# Redesigning a minibinder against a Halobacteriales VOC family protein

The target is a VOC family protein from Halobacteriales.

Target sequence: MEHTAEIGVSTISHCTLIVGDQEESLQFYTEKLGFEKIEDIPMGDDRWLTVAPSGEAQPRLILRSPDWFGGVDEQRYSGLIGHNPMLGLKVEDCRKAYDELTARGVNFSSEPEETSNGVEAVLEDNEQNQLLLFEEVTKK

Starting binder: SKGEVKAVIRELAKELVEAYTALKKSEDNEELREAYLDKIEELQAKMDDFTAEELRYFYRELIEALEKAGKKNYAFRYMAAKYKKKLRELQ

A model of the two together, with the target as the first chain:
Amino acid sequence: MEHTAEIGVSTISHCTLIVGDQEESLQFYTEKLGFEKIEDIPMGDDRWLTVAPSGEAQPRLILRSPDWFGGVDEQRYSGLIGHNPMLGLKVEDCRKAYDELTARGVNFSSEPEETSNGVEAVLEDNEQNQLLLFEEVTKK
Amino acid sequence: SKGEVKAVIRELAKELVEAYTALKKSEDNEELREAYLDKIEELQAKMDDFTAEELRYFYRELIEALEKAGKKNYAFRYMAAKYKKKLRELQ
């Protein structure tokens, strides 16, 4: 295999989740999903807030209010509250995570189901964004 | 004088970014985090007394300081972009 050019992307360092209530989402992701708060910087009426799965440096999930953007962009991004594109969350044991998360009061729109790619479930966060909970096939 | 006011505003912008930096370094010490949060609030409150022209100058200085500090910290680059948008809205 021969390269003629290479851009050099090494990872996805962060992703944005547009939220209506940053503190409520912070509590959900940390207290329910076990994420850690990484950065929390007040900027007057604005707040730079990131979380990540425990023990992970990247990717960081930016919990971002539409207010961050202002103007016409604020209104445009407000439409994503509760409708963010689905993120996939990898777990070692999807059925166990499901039992634990339901005990914590997390709603699932899809219970754990075996697929050709592993065990999958779909949960809803505090603002009804859907998140895929995914356990990879270990080996056939 | 205008030069003296600009120097004070430039220093305020530097102090605010230094406080942001110190806050990030204090994540494991709750009392220290609270002290730096109070400092940030105090510094930010000084903007309430700025004229529109002083606020525009402050945002320019703050953006520059954040971009310099953000060479190894992407959060400061996002914060700089936010202040660039605020500056644009004042013009």

All structures here are modelled, so every effect on binding is a prediction, not a measurement.

## Round 1

Changing the binder's L to M at positions 23 and 37 is predicted to impair binding. Neither version settles into a reliable pose, so contacts cannot explain the difference. The starting sequence remains the working design.

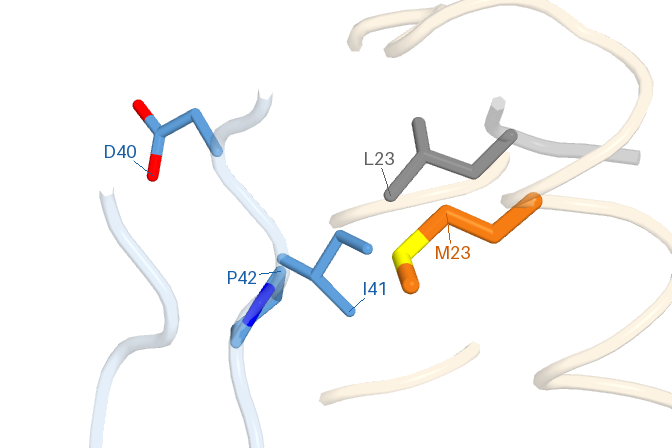
L to M at position 23 near target D40, I41 and P42, with the old side chain gray, the new one orange and target residues blue. Each close-up shows one of several predicted models, with close polar atoms joined by dashes; a bond that most other predictions lack is treated as absent in the text.

## Round 2

With L to K at position 32, Y to E at 78 and E to R at 89, predicted binding is far stronger. A well-defined complex appears, and all three substitutions enter the working design.

On helix 4, E78 rests against the target's W48 and forms a salt bridge with its R64. K32 makes no lasting contact, and R89 only grazes target G70 and G71. The new charge pair is the likeliest contributor, though its effect is not isolated.

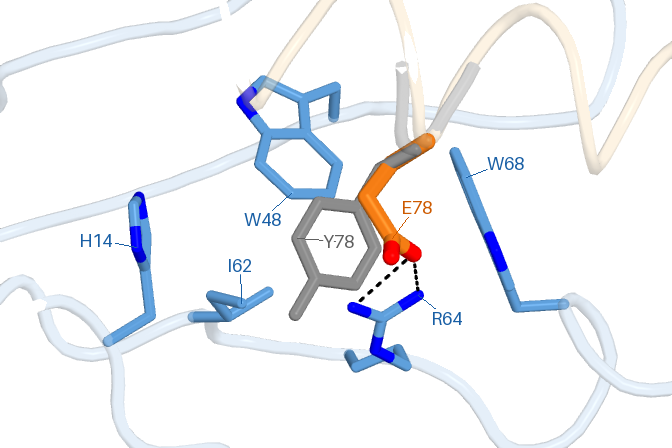
Y to E at position 78, with target W48, R64 and W68.

## Round 3

Y to L at position 20, A to W at 75 and M to G at 79 are expected to reduce affinity sharply. The binder loses its defined pose.

Its Y20 had met target I41 and hydrogen-bonded to the P42 backbone, while A75 touched target W48 and M79 lay against target I41 and M43. Tryptophan may crowd the alanine's space, and glycine removes a hydrophobic side chain while tending to destabilize helices.

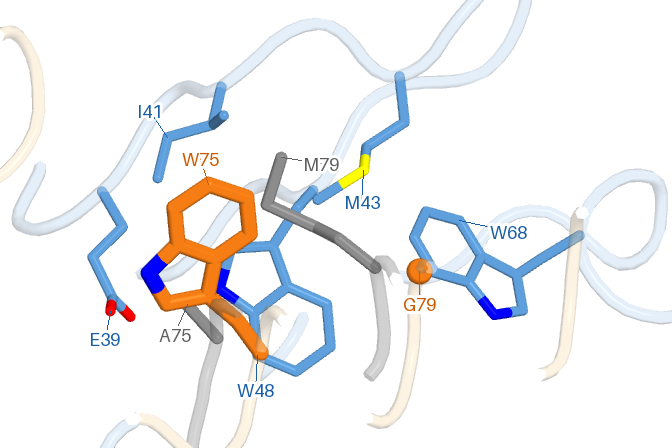
A to W at position 75 and M to G at 79, with target I41, M43 and W48.

## Round 4

R to W at position 33, Q to L at 44 and M to F at 79 come out far behind in the prediction, with no dependable pose.

Leucine cannot make Q44's hydrogen bonds to the backbone of target P42 and G44, and a rigid ring may fit target I41 and M43 less well than flexible methionine. Removing R33's positive charge from beside target K37 does not rescue the combination.

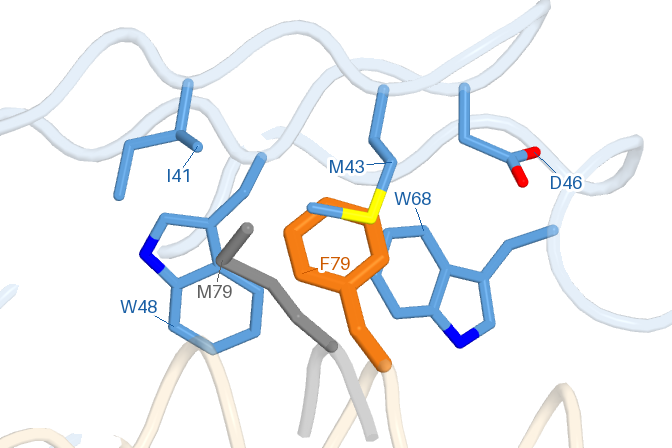
M to F at position 79, with target I41, M43 and W48.

## Round 5

The modelled interaction gets much weaker with K to R at position 24 and E to Y at 78.

Arginine keeps the lysine's contacts, including a salt bridge to target E39. Y78 touches target H14, W48 and R64 and hydrogen-bonds to H14, but gives up the R64 salt bridge. That charge pair may matter more than broader contact.

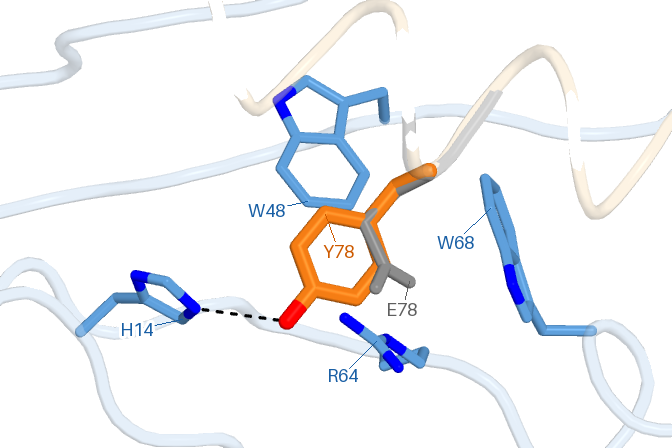
E to Y at position 78, with target H14, W48 and R64.

## Round 6

Y to F at position 20 and A to L at 75 are predicted to impair binding.

F20 still meets target I41 but lacks the hydroxyl that bonded to the P42 backbone. L75 reaches target I41 as well as W48, while the binder's K24 loses touch with I41. The larger leucine may be nudging the interface out of place.

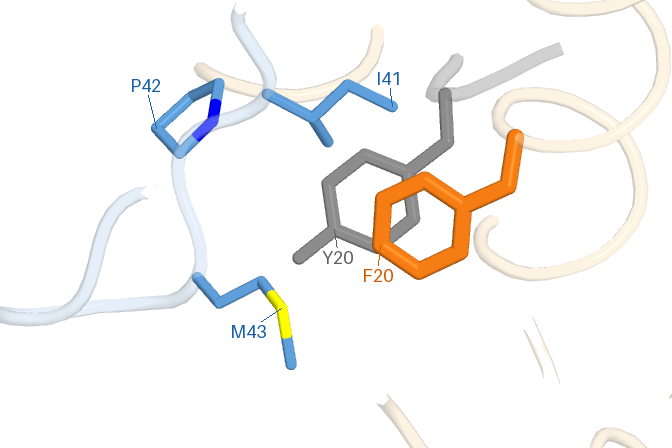
Y to F at position 20, with target I41, P42 and M43.

## Round 7

Predicted binding is weaker after Q to D at position 44 and K to R at 85.

D44 keeps the hydrogen bond to target G44 but loses the contacts with P42 and M43. Where lysine only brushed target W68 and F69, R85 bonds to the W68 backbone. Aspartate's short reach could be the cost.

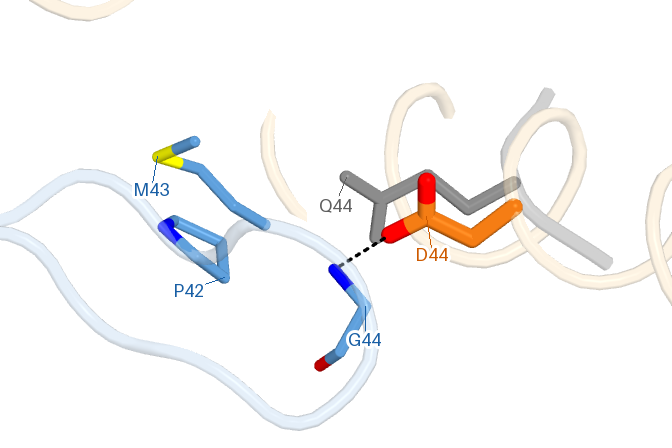
Q to D at position 44, with target P42, M43 and G44.

## Round 8

K to N at position 24, Y to Q at 74 and Y to W at 83 are expected to reduce affinity greatly.

Neutral N24 loses the salt bridge with target E39. Q74 hydrogen-bonds to target H14 but lets go of W48, and W83 touches target M43 as tyrosine did. The missing charge pair and aromatic contact are both plausible causes.

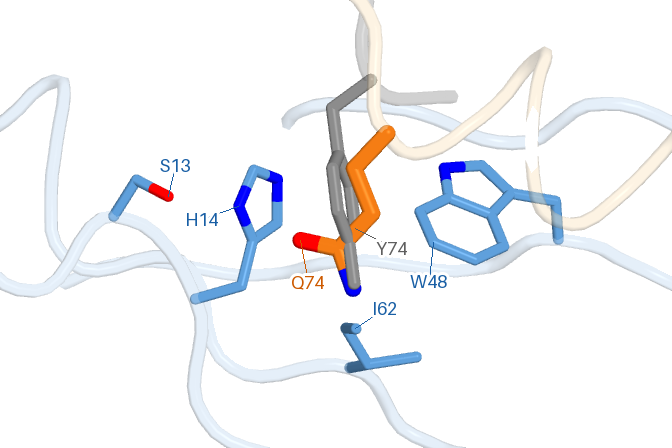
Y to Q at position 74, with target H14, W48 and I62.

## Round 9

With M to L at position 79 and Y to P at 83, the design falls far behind in the prediction and has no clear placement.

Both original residues lay against target M43. Proline lacks the backbone hydrogen a helix needs and probably distorts helix 4, so this says little about leucine alone.

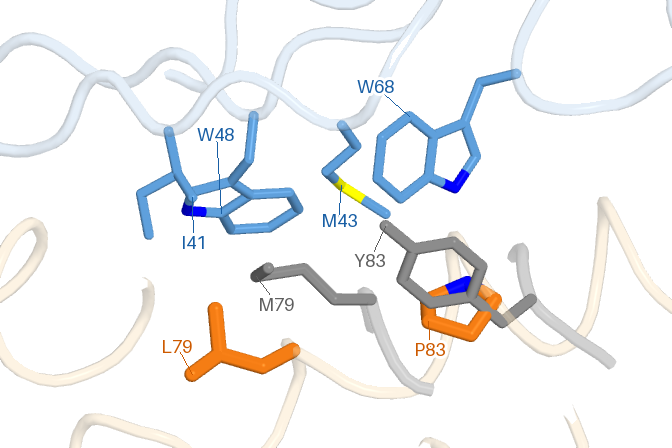
M to L at position 79 and Y to P at 83, laid onto the earlier design's pose near target I41, M43 and W48.

## Round 10

Y to S at position 20 and L to M at 23 make the modelled interaction much weaker.

S20 keeps the bond to the target's P42 backbone, and M23 shifts onto P42, but both leave I41. The binder's Q44 also loses its hydrogen bonds. New contacts with target D40 and M43 apparently cannot make up for this.

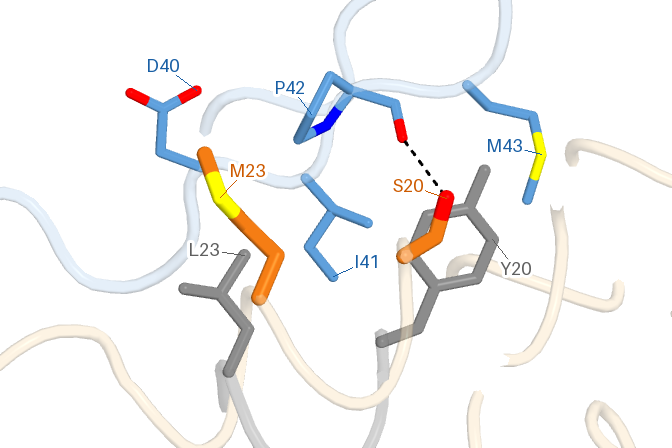
Y to S at position 20 and L to M at 23, with target D40, I41, P42 and M43.

## Round 11

D to K at position 28 and K to R at 85 are expected to enhance affinity. Both join the working design.

R85 now lies against target F69, which lysine scarcely reached, perhaps helped by arginine's broad, flat tip. Loop position 28 makes no stable contact before or after, though it could act through overall charge. The result also casts suspicion on D44 in round 7.

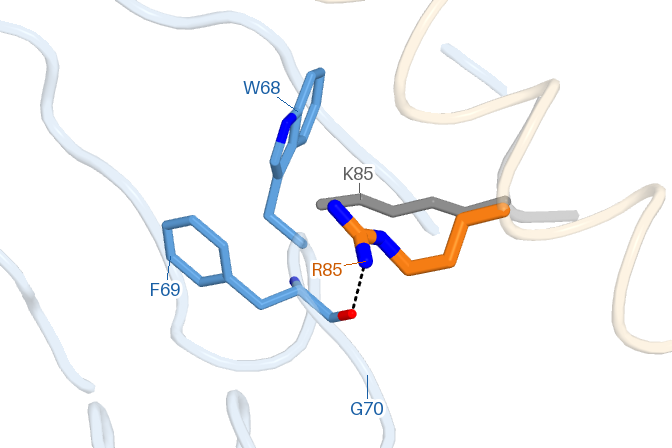
K to R at position 85, with target W68, F69 and G70.

## Round 12

E to M at position 27 and Q to E at 44 are predicted to improve binding, and both are carried forward.

Previously without a steady partner, loop position 27 now leans on target K37 and I38, and the binder's M79 gains contact with target W48. E44 keeps only the bond to target G44, much as D44 did. The added nonpolar contact therefore seems the likelier source of the gain.

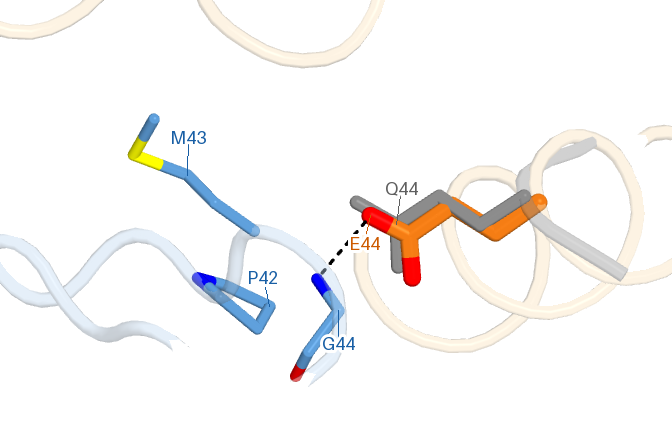
Q to E at position 44, with target P42, M43 and G44.

## Round 13

Predicted binding is much weaker with Y to H at position 20, E to Q at 78 and M to I at 79.

H20 adds contacts with target P42 and M43, and I79 keeps methionine's partners. Q78 stays against target W48 but cannot form the R64 salt bridge, again suggesting that charge matters here. The binder's L23, K82 and R85 also lose contacts.

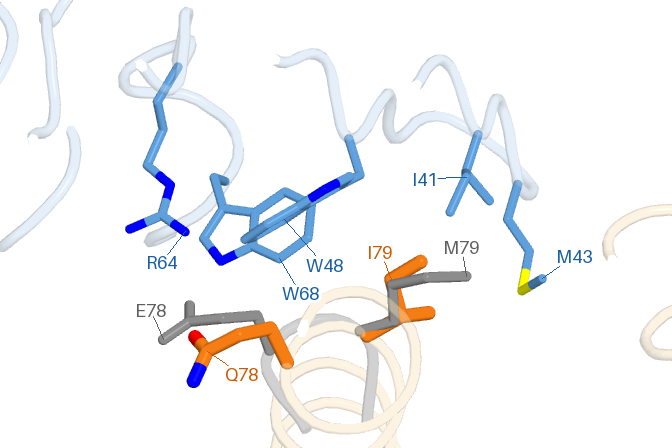
M to I at position 79 and E to Q at 78, with target I41, M43, W48 and R64.

## Round 14

E to R at position 78, R to P at 85 and R to D at 89 are predicted to impair binding severely. No convincing pose remains.

Arginine would put a positive charge opposite target R64. Proline removes the side chain that met target W68 and F69, and may kink the helix. Position 89 had little contact to lose.

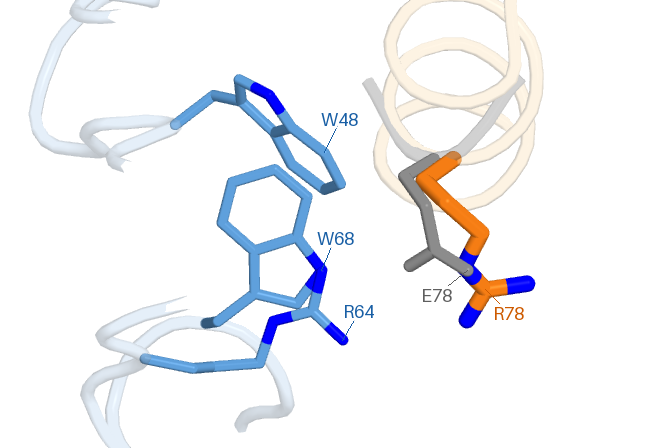
E to R at position 78, with target W48, R64 and W68.

## Round 15

The combination of L to V at position 23, R to K at 33 and E to Y at 78 lands far behind in the prediction, with its placement uncertain.

Valine may be too short to reach target I41, lysine keeps a positive charge at the position near target K37, and tyrosine cannot form a salt bridge with target R64.

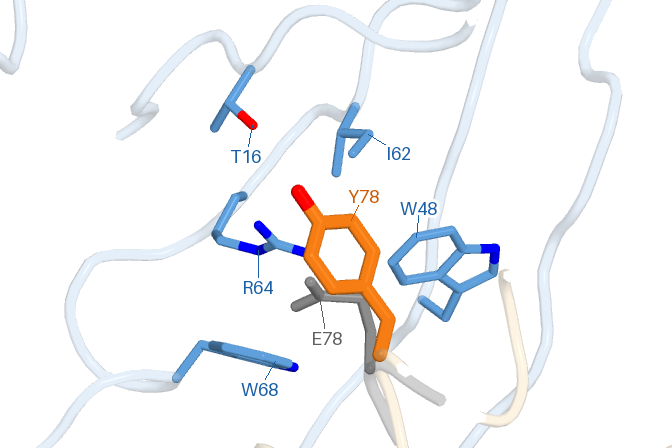
E to Y at position 78, with target W48, I62 and R64.

## Round 16

E to Y at position 78 and A to E at 81 are expected to reduce affinity substantially.

Y78 spreads across target W48, I62 and R64 without the salt bridge, and the binder's M79 loses W48. Since position 81 has no lasting contact in either form, the evidence points mainly to position 78.

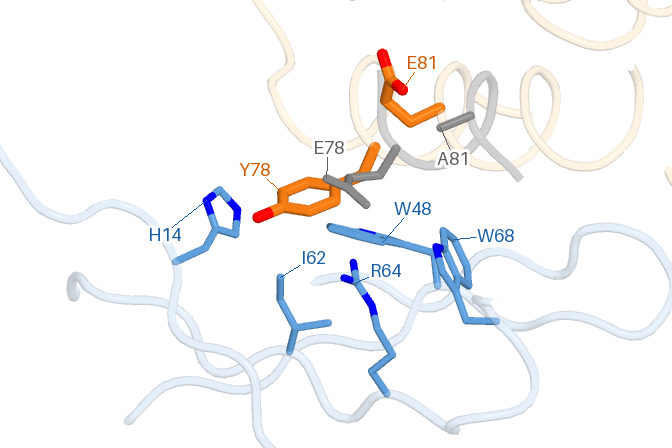
E to Y at position 78 and A to E at 81, with target W48, I62 and R64.

## Round 17

The modelled interaction weakens greatly after L to I at position 37, E to S at 78 and K to M at 82.

The binder's I37 keeps its contact with target P42, while S78 trades the R64 salt bridge for a hydrogen bond. M82 still touches target M43 and W68 but loses lysine's salt bridge to D46 and bonds to the D67 and W68 backbone. Losing both charged anchors probably explains the drop.

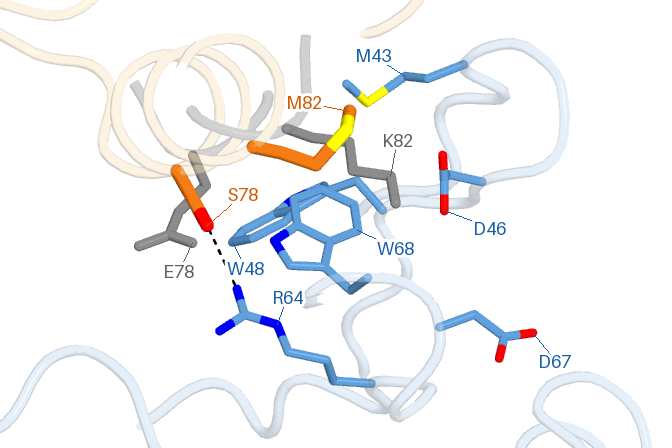
K to M at position 82 and E to S at 78, with target D46, R64, D67 and W68.

## Round 18

Y to V at position 20 and R to Q at 33 leave predicted binding far weaker.

V20 meets target M43 instead of I41, and the binder's K82 loses its contacts with M43 and the D67 backbone. Q33 removes the like-charge pairing with target K37, but any relief seems outweighed by the loss of tyrosine.

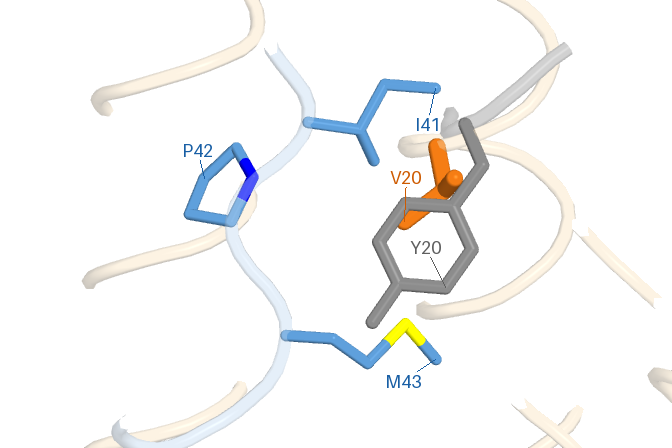
Y to V at position 20, with target I41, P42 and M43.

## Round 19

Y to H at position 20 and I to M at 40 are predicted to impair binding heavily, leaving no trustworthy pose.

The binder's Y20 and I40 had covered neighboring target residues, I41 and P42. Changing both may spoil that fit, though the blame cannot be divided.

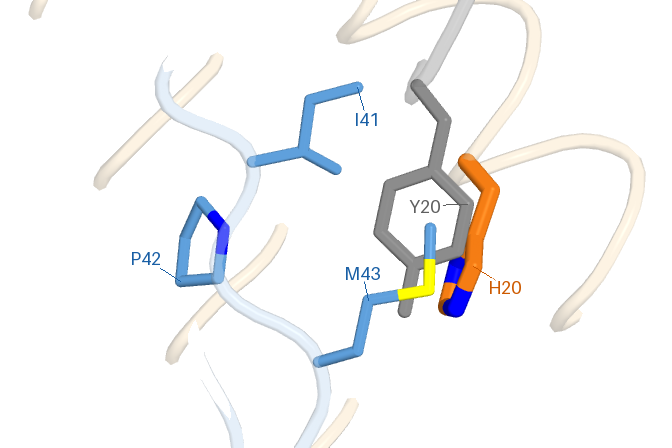
Y to H at position 20, with target I41, P42 and M43.

## What this target wants

The best design comes from round 12 and carries the substitutions of rounds 2, 11 and 12. Its modelled interface is confident, and predicted binding is far stronger than at the start.

Final binder: SKGEVKAVIRELAKELVEAYTALKKSMKNEEKREAYLDKIEELEAKMDDFTAEELRYFYRELIEALEKAGKKNYAFREMAAKYKRKLRRLQ

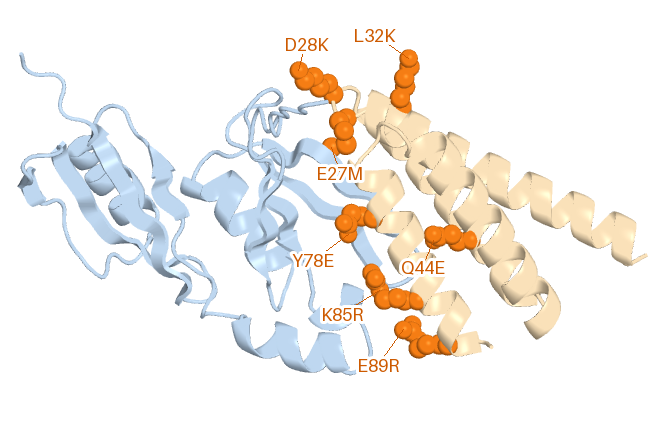
The final complex, with the target pale blue, the binder pale orange and side chains that differ from the start as orange spheres.

The predictions favor hydrophobic cover over the target's I41, P42, M43 and W48. On the binder, Y20 and L23 meet I41, L37 and I40 meet P42, and Y83 meets M43. Y74 and the small A75 sit against W48, while flexible M79 spans I41, M43 and W48.

Around this patch, they favor complementary charges. The best-supported choice is glutamate at binder position 78, facing target R64. Binder K24 pairs with target E39, and K82 and K86 with target D46. At the edges, the favored design has M27 against target K37 and I38, E44 bonded to the target's G44 backbone, and R85 at target W68 and F69.

The predictions argue against giving up the charges at binder positions 24, 78 and 82, enlarging A75, replacing Y20 or M79, and putting proline or glycine into helix 4. Because substitutions always came in groups, each single-position preference remains an inference.